An arginine, with a glutamate beside it, heads a largely nonpolar stretch of helix in the target, a Mor transcription activator domain-containing protein. The binder is a nanobody that starts without a reliable modelled pose. All structures and binding outcomes here are computer predictions, not measurements.

Target: MATIPELREALAIVAANLTLHPGDAKVATEAAETIRWAVSEMHRRTYVRKARPRSPPITPDKIIAIRAYAEQHRDANYMQIANAFQVSIGRVSEALGGKRT

Starting nanobody: QVQLQESGGGLVQPGGSLTLSCAASGYTEDLPLTGWFRQAPGKENEGVAAIVNSVGYPTYADSVKGRFTISRDNAKDTVYLRMNSLKPEDTAIYYCASIDYSSFGYNAWDYWGQGTQVTVSS

In silico complex, binder last:
């Protein structure tokens, strides 16, 4: 379940990538996937919910696992990696140091 | 209101390096996105790099990917653009810009710095 800040972060990433890569079909496809995911998360929020705590910082062990997974799955985008590890797209970006951007 | 001030520009030889800074002041807590743009003489303004402020997610124009690194120091509300392997084609006025949450998703970037000149010449 994504928090509102996590949804905002994901959409800010979409905006950044679209700004810097106009006309790139792969970027557009990934943006559409992220937008559809964000809409789905918002629909699951049909009522007011208590704010959830921020997720804890990514541990060194998880950073290593995320990097290994990303190397083995070179076609996986940030959202696919985030789902595999049950972390936000922002945490995946922290772990990868922006290497897939 | 937010004010942005660039610094770090200058004259450098091809293959050299510079680091630009964009210092933000004022009410900076609601700025999700900071970017660097550049405009060379006779050319349109183009995006160079952008960073999602809350998490440090970077993205780059293809022409600078691998040579430039954008980063943010959250404690200082400062975004940096480290530029390595500079080429004459990187010569431009560089501007930092940011978007307010209230404008997010619209066409305009809300806040712009005054610009800093980067010249790459033999």
């Amino acid at each position: 379940m994504a928090t509102i800040p996590e949804l905002r972060e994901a959409l800010a990433i979409v905006a950044a990538n679209l700004t810097l890569h106009p006309g790139d079909a792969k970027v557009a496809t990934e943006a559409a996937e992220t937008i559809r995911w964000a809409v789905s998360e918002m629909h699951r929020r049909t009522y007011v919910r208590k704010a959830r705590p921020r997720s804890p910082p990514i541990t060194p062990d998880k950073i290593i696992a995320i990097r290994a997974y990303a190397e083995q799955h070179r076609d996986a985008n940030y959202m696919q990696i985030a789902n595999a590890f049950q972390v936000s797209i922002g945490r995946v970006s922290e772990a990868l140091g922006g290497k897939r951007t | 209101q937010v004010q942005l001030q660039e610094s770090g520009g200058g004259l450098v030889q091809p293959g050299g390096s510079l680091t630009l800074s964009c210092a933000a002041s004022g009410y900076t807590e609601d700025l999700p996105l900071t970017g660097w743009f550049r405009q060379a003489p006779g050319k349109e303004n183009e995006g160079v790099a952008a960073i999602v402020n809350s998490v440090g997610y970077p993205t780059y124009a293809d022409s600078v990917k691998g040579r430039f690194t954008i980063s943010r120091d959250n404690a200082k509300d400062t975004v940096y653009l480290r530029m390595n392997s500079l080429k004459p084609e990187d010569t431009a006025i560089y501007y930092c810009a940011s978007i307010d949450y209230s404008s997010f998703g619209y066409n305009a970037w809300d806040y712009w710095g005054q610009g800093t000149q980067v010249t790459v010449s033999s």

Numbering runs sequentially along each chain, without an antibody scheme. Substitutions are always in the binder, and each candidate is compared with the parent sequence, the best design so far.

## Candidate 1

What does Ala50Trp + Val52Glu do in CDR2?

Prediction: The candidate is predicted to bind more weakly and is dropped. Neither it nor the parent sequence docks convincingly, so contacts cannot say why.

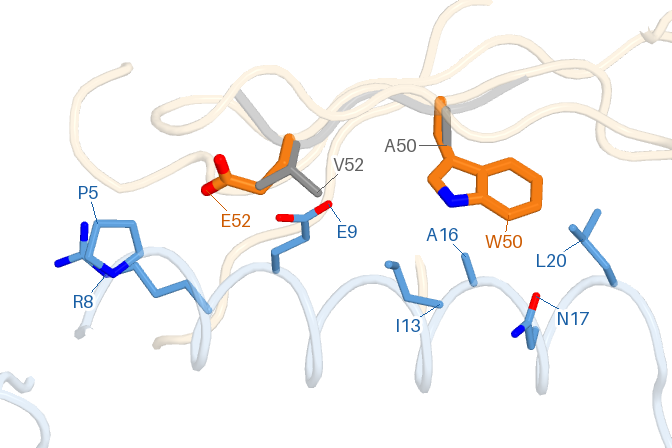
Ala50Trp + Val52Glu overlaid near target Glu9, Ile13 and Ala16, with old side chains gray, new ones orange and target residues blue. Each close-up shows one of several predicted models, with close polar atoms joined by dashes; only those that persist from model to model count as bonds in the text.

## Candidate 2

How does Tyr57Trp + Trp109Arg, spanning CDR2 and CDR3, fare?

Prediction: The pair is predicted to be harmful and is discarded. It enlarges one aromatic and trades another for a charge, but the pose remains too uncertain to interpret.

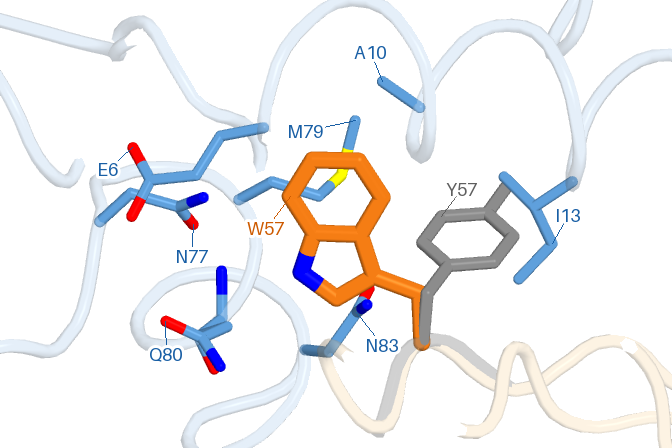
Tyr57Trp overlaid near target Ala10 and Ile13.

## Candidate 3

What follows from Val55Ile + Ser103Arg, in CDR2 and CDR3?

Prediction: Tighter binding is predicted, and this becomes the parent sequence. A credible pose emerges, with Ile55 against target Glu9 and Arg103 making no lasting contact. Isoleucine's extra carbon may help, though neither substitution is tested alone.

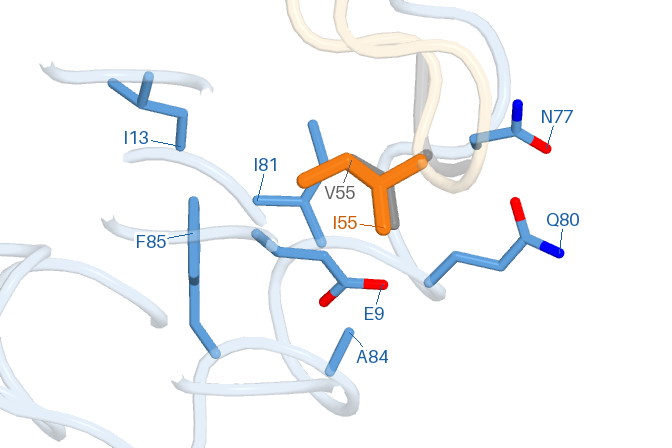
Val55Ile overlaid near target Glu9 and Ile13.

## Candidate 4

What happens with Ala50Ile + Ile55Val in CDR2?

Prediction: The pair is predicted to be tolerated, without gain, so the parent sequence stays. Ala50 only grazes target Ala16 and Leu20, whereas Ile50 presses against both and Thr19. Val55 still meets target Glu9. The pose shifts, moving binder Leu33 from target Ala16 to Ala12, so gains and losses may cancel.

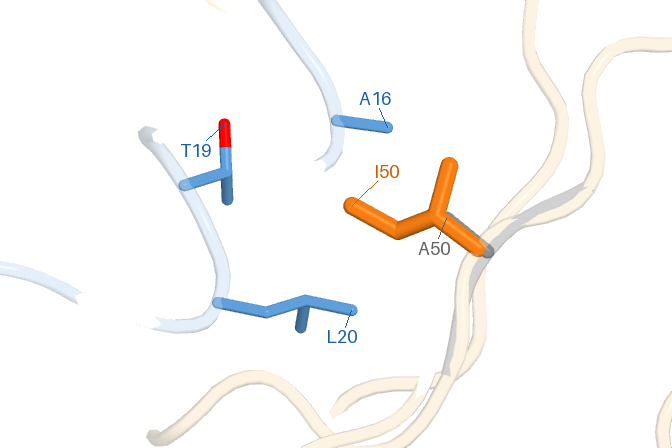
Ala50Ile overlaid beside target Ala16, Thr19 and Leu20.

## Candidate 5

How does CDR2 respond to Ile55Phe + Gly56Leu?

Prediction: Binding is predicted to weaken, and the pair is set aside. The pose that puts Ile55 on target Glu9 becomes uncertain. Gly56 has no stable contact to lose, but added bulk or reduced backbone freedom could disturb the loop.

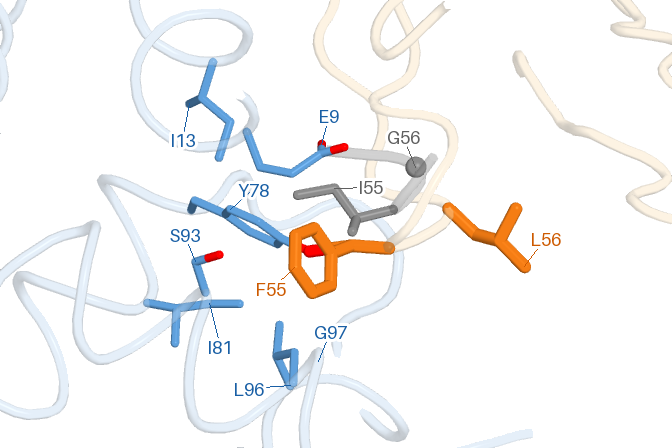
Ile55Phe + Gly56Leu near target Glu9 and Ile13.

## Candidate 6

And Ile55Val + Gly56Asp, at the same positions?

Prediction: These substitutions are predicted to be damaging and are not kept. No dependable pose remains. Since Val55 is tolerated in candidate 4, suspicion falls on Asp56, which removes a flexible glycine and might repel target Glu9.

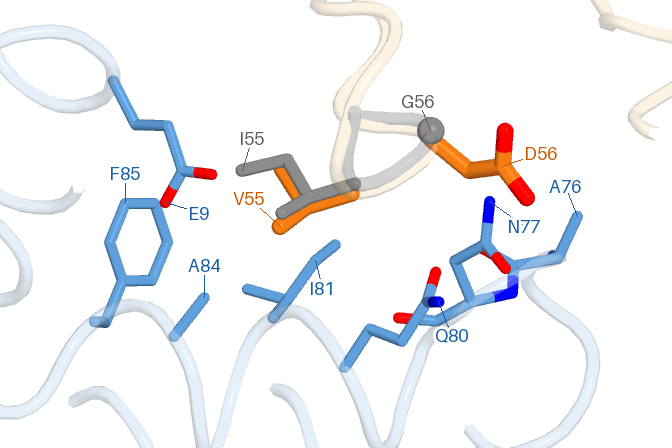
Ile55Val + Gly56Asp placed on the earlier pose near target Glu9.

## Candidate 7

What is the effect of Ala50Met + Ile55Trp in CDR2?

Prediction: This candidate is predicted to bind more weakly and is rejected. It no longer docks clearly. Like phenylalanine, tryptophan may be too large for Ile55's place against target Glu9, although Met50 could contribute.

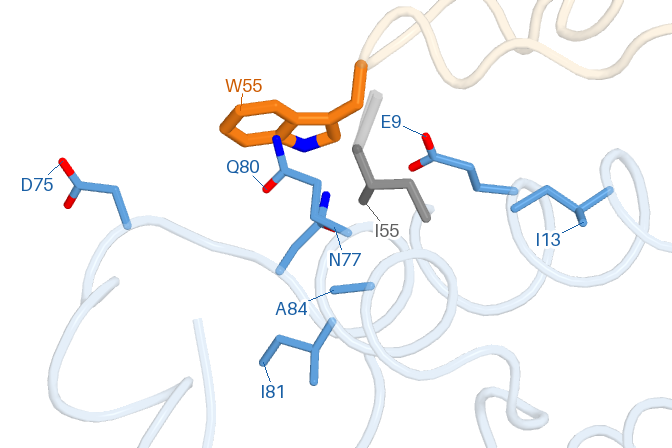
Ile55Trp near target Glu9 and Ile13.

## Candidate 8

What does Asp30Ser + Pro32Val do in CDR1?

Prediction: The pair is predicted to be helpful and is carried forward. Pro32 merely brushes target Ala12, while Val32, in a shifted pose, rests against target Arg8, whose long side chain offers nonpolar surface. Position 30 makes no consistent contact either way, but an indirect contribution is possible.

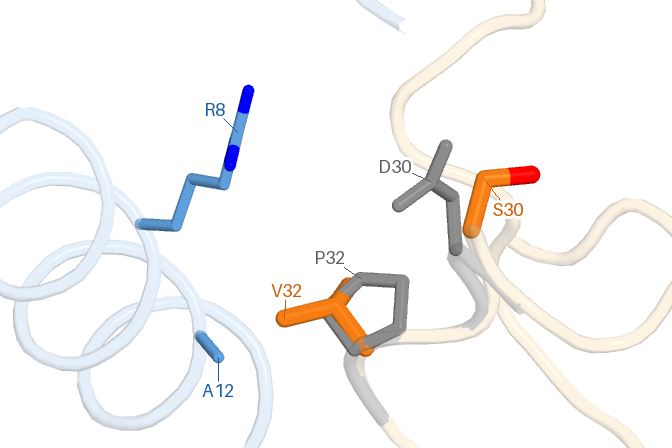
Asp30Ser + Pro32Val overlaid near target Arg8 and Ala12.

## Candidate 9

How does Thr59Ala + Tyr101Arg, in CDR2 and CDR3, compare?

Prediction: Predicted binding is about the same, and the parent sequence stands. Thr59's packing on target Ala16, Asn17 and Leu20 dwindles to a light touch. Arg101 lies against target Arg8 as tyrosine does, but brings like charges together. The contacts do not explain why this costs nothing.

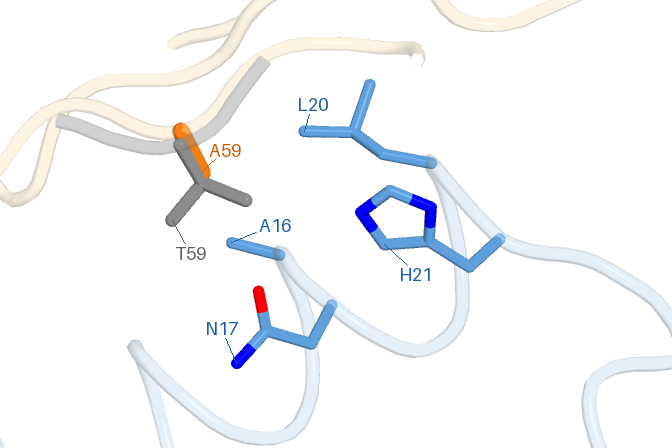
Thr59Ala beside target Ala16, Asn17 and Leu20.

## Candidate 10

What comes of Ala50Leu + Ser102Asn, in CDR2 and CDR3?

Prediction: The pair is predicted to be harmless but no better, and is not adopted. Leu50 reaches target Ala16, Thr19 and Leu20 more fully than alanine, while position 102 stays unengaged. The pose moves and binder Trp109 loses its packing on target Thr19, perhaps offsetting the gain.

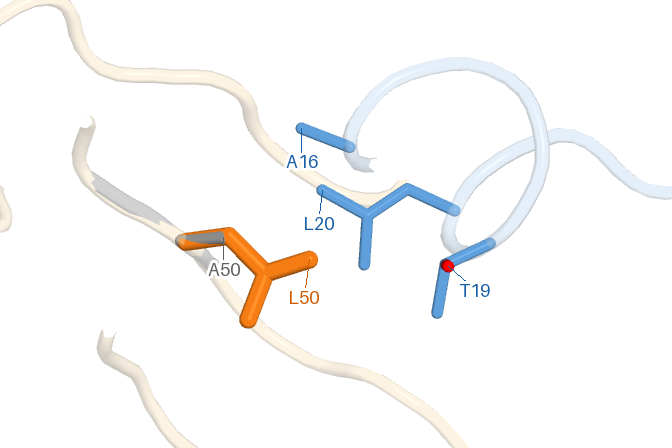
Ala50Leu overlaid beside target Ala16, Thr19 and Leu20.

## Candidate 11

What about Leu33Trp + Phe104Trp, in CDR1 and CDR3?

Prediction: Much weaker binding is predicted, so the parent sequence remains. The pose loses definition. Leu33 sits on target Ala15 and Ala16, where tryptophan may not fit. Phe104 has no regular contact, and its replacement's share is unknown.

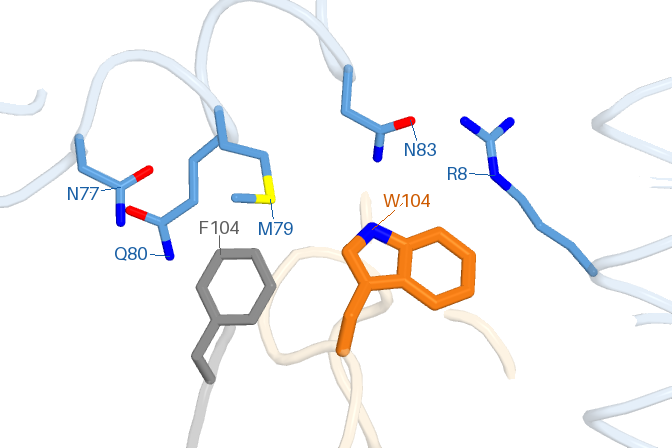
Phe104Trp placed on the earlier pose near target Arg8.

## Candidate 12

How does Tyr27Thr + Ser54Asn, in CDR1 and CDR2, perform?

Prediction: The substitutions are predicted to be tolerated, with no advantage, and are left behind. Ser54's hydrogen bond to target Glu9 gives way to a glancing contact. In the altered pose, binder Val32 gains target Ala12, possibly compensating. Position 27 remains uninvolved.

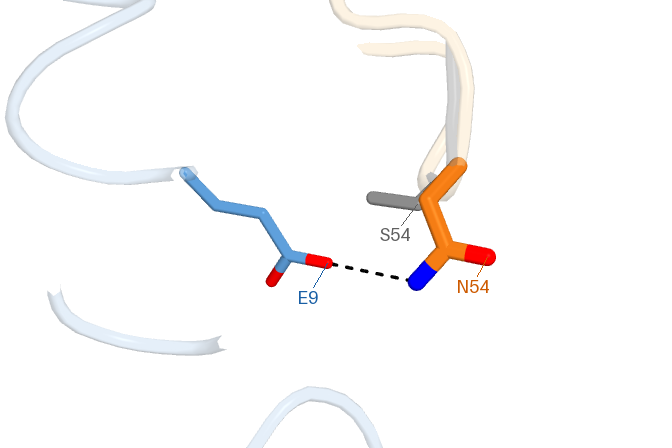
Ser54Asn overlaid beside target Glu9.

## Candidate 13

What follows from Tyr27Phe + Leu33Asp in CDR1?

Prediction: The pair is predicted to be severely damaging and is discarded. No convincing pose survives. Position 27 makes no stable contact in the parent sequence, so the likelier cause is a charge replacing leucine against nonpolar target Ala15 and Ala16.

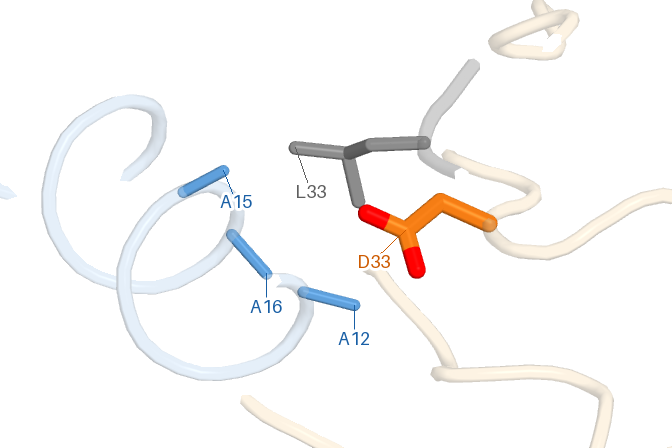
Leu33Asp near target Ala12, Ala15 and Ala16.

## Candidate 14

What does Ala50Gln + Ser54Arg do in CDR2?

Prediction: The candidate is predicted to bind far more weakly and is dropped. Arginine might seem suited to target Glu9, serine's hydrogen-bond partner, yet the pose becomes unreliable. Arg54 may be too long, or polar Gln50 may suit the patch at target Ala16 and Leu20 poorly.

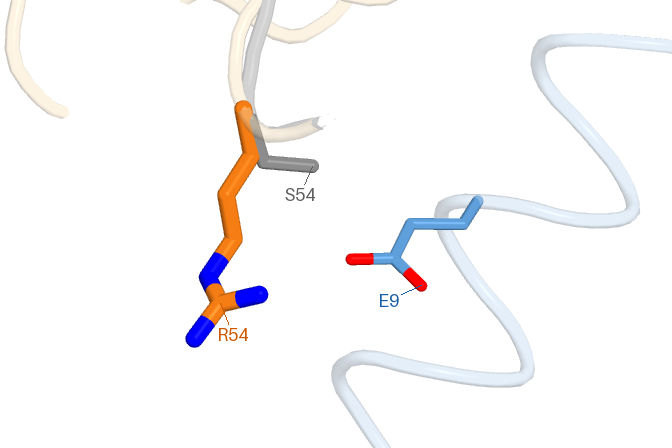
Ser54Arg placed on the earlier pose beside target Glu9.

## Candidate 15

How does CDR3 respond to Phe104Leu + Gly105Leu + Asn107Phe?

Prediction: The trio is predicted to be advantageous and enters the parent sequence. None of the old residues holds a contact. Now Leu104 nestles against target Arg8, Leu11 and Ala12, Leu105 skims Leu11, and Phe107 covers Val14, Ala15 and Leu18. Burying more nonpolar helix surface plausibly explains the joint gain.

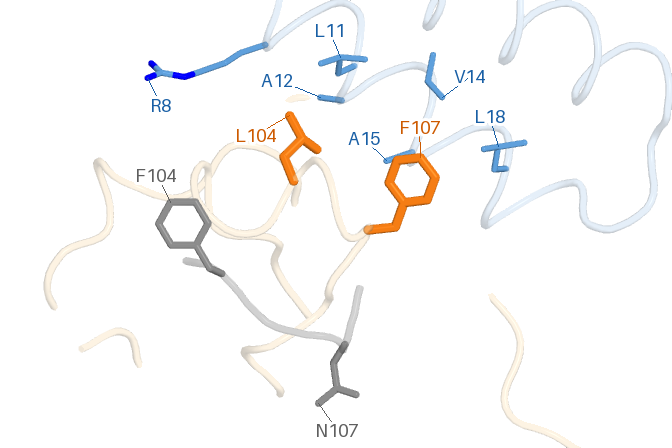
Phe104Leu + Asn107Phe overlaid near target Leu11, Ala15 and Leu18.

## Candidate 16

What happens with Tyr101Glu + Ser102Asp in CDR3?

Prediction: Little change in binding is predicted, and the pair is not retained. Glu101 exchanges tyrosine's packing on target Arg8 for a salt bridge, perhaps an even trade. Asp102, like serine, finds no steady partner.

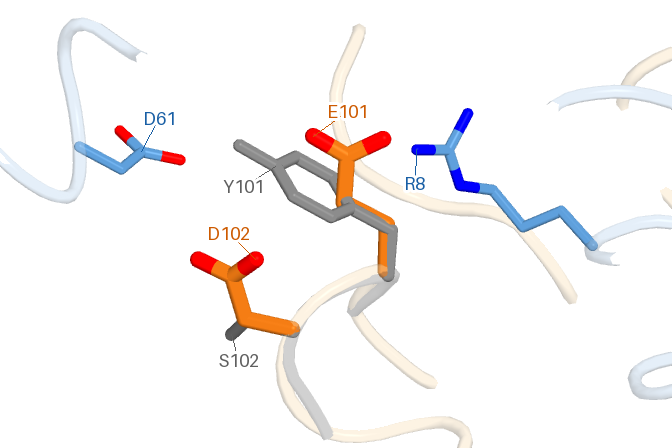
Tyr101Glu + Ser102Asp overlaid near target Arg8 and Asp61.

## Candidate 17

And Pro58Thr + Tyr101Glu, in CDR2 and CDR3?

Prediction: This candidate is predicted to bind more tightly and becomes the parent sequence. Glu101 keeps tyrosine's packing on target Arg8 and adds a salt bridge. Position 58 makes no lasting contact, but binder Ile55 gains target Ile13, and binder Tyr57 packs against and hydrogen-bonds to target Asn17. Removing proline may let CDR2 settle; given candidate 16, Glu101 cannot take sole credit.

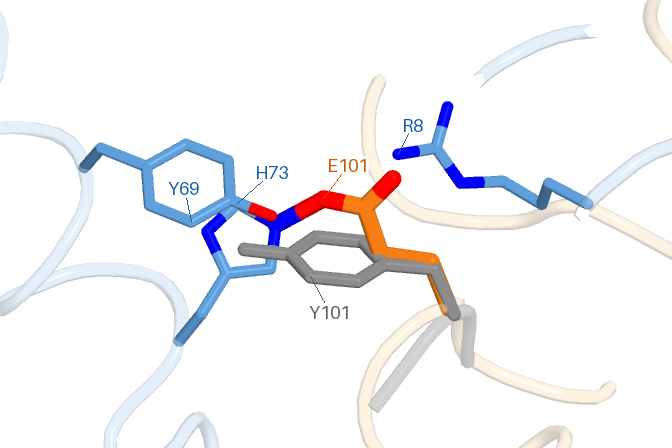
Tyr101Glu overlaid beside target Arg8.

## Candidate 18

What is the effect of Val52Ile + Leu104Ser, in CDR2 and CDR3?

Prediction: The pair is predicted to be very harmful and is rejected. Ile52 keeps valine's contacts with target Ala12 and Ile13, but Ser104 gives up leucine's hold on Arg8, Leu11 and Ala12, the likelier cause. As the pose shifts, binder Val32, Ile55 and Tyr57 lose packing on target Arg8, Ile13 and Asn17, respectively.

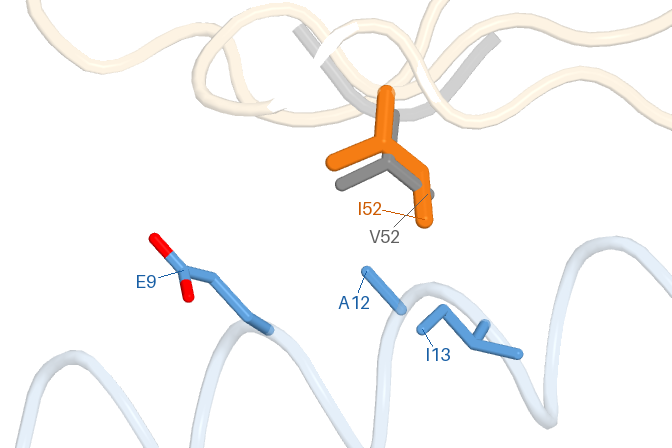
Val52Ile near target Glu9, Ala12 and Ile13.

## The resulting design

Candidate 17 is the best overall, combining the substitutions of candidates 3, 8, 15 and 17. It is predicted to bind far more tightly than the starting nanobody, with moderate confidence in the modelled interface.

Final nanobody: QVQLQESGGGLVQPGGSLTLSCAASGYTESLVLTGWFRQAPGKENEGVAAIVNSIGYTTYADSVKGRFTISRDNAKDTVYLRMNSLKPEDTAIYYCASIDESRLLYFAWDYWGQGTQVTVSS

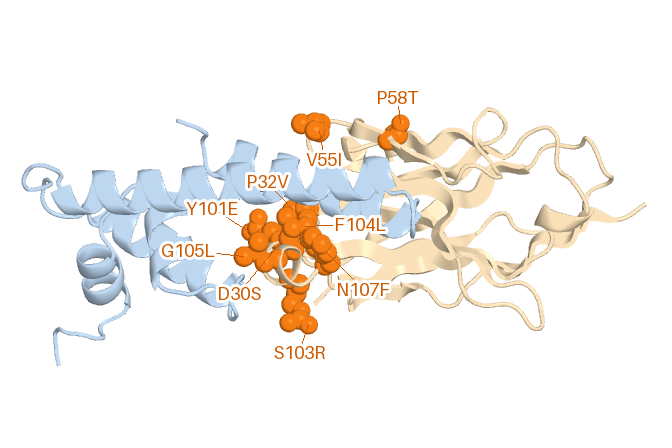
The whole final complex, with the target pale blue, the binder pale orange and side chains that differ from the start as orange spheres.

## What the target wants

The predictions favor nonpolar side chains along the helix: binder Leu33 on target Ala15 and Ala16, Val52 on Ala12 and Ile13, Ile55 on Glu9 and Ile13, Leu104 on Arg8, Leu11 and Ala12, and Phe107 on Ala15 and Leu18.

Polar partners complete the modelled interface. Target Arg8 takes a salt bridge from binder Glu101 and packing from Val32, while target Glu9 accepts a hydrogen bond from binder Ser54. Binder Tyr57 and Thr59 hydrogen-bond to target Asn17, and binder Thr59 and the Tyr60 backbone to target His21. Binder Trp109 hydrogen-bonds to target Thr19, which framework Phe37 also touches.

Although substitutions are only tested in combination, the predictions argue against aromatics at binder position 55, tryptophan or aspartate at 33, arginine at 54, serine at 104 and replacing Gly56. Extra packing at position 50 brings no predicted gain.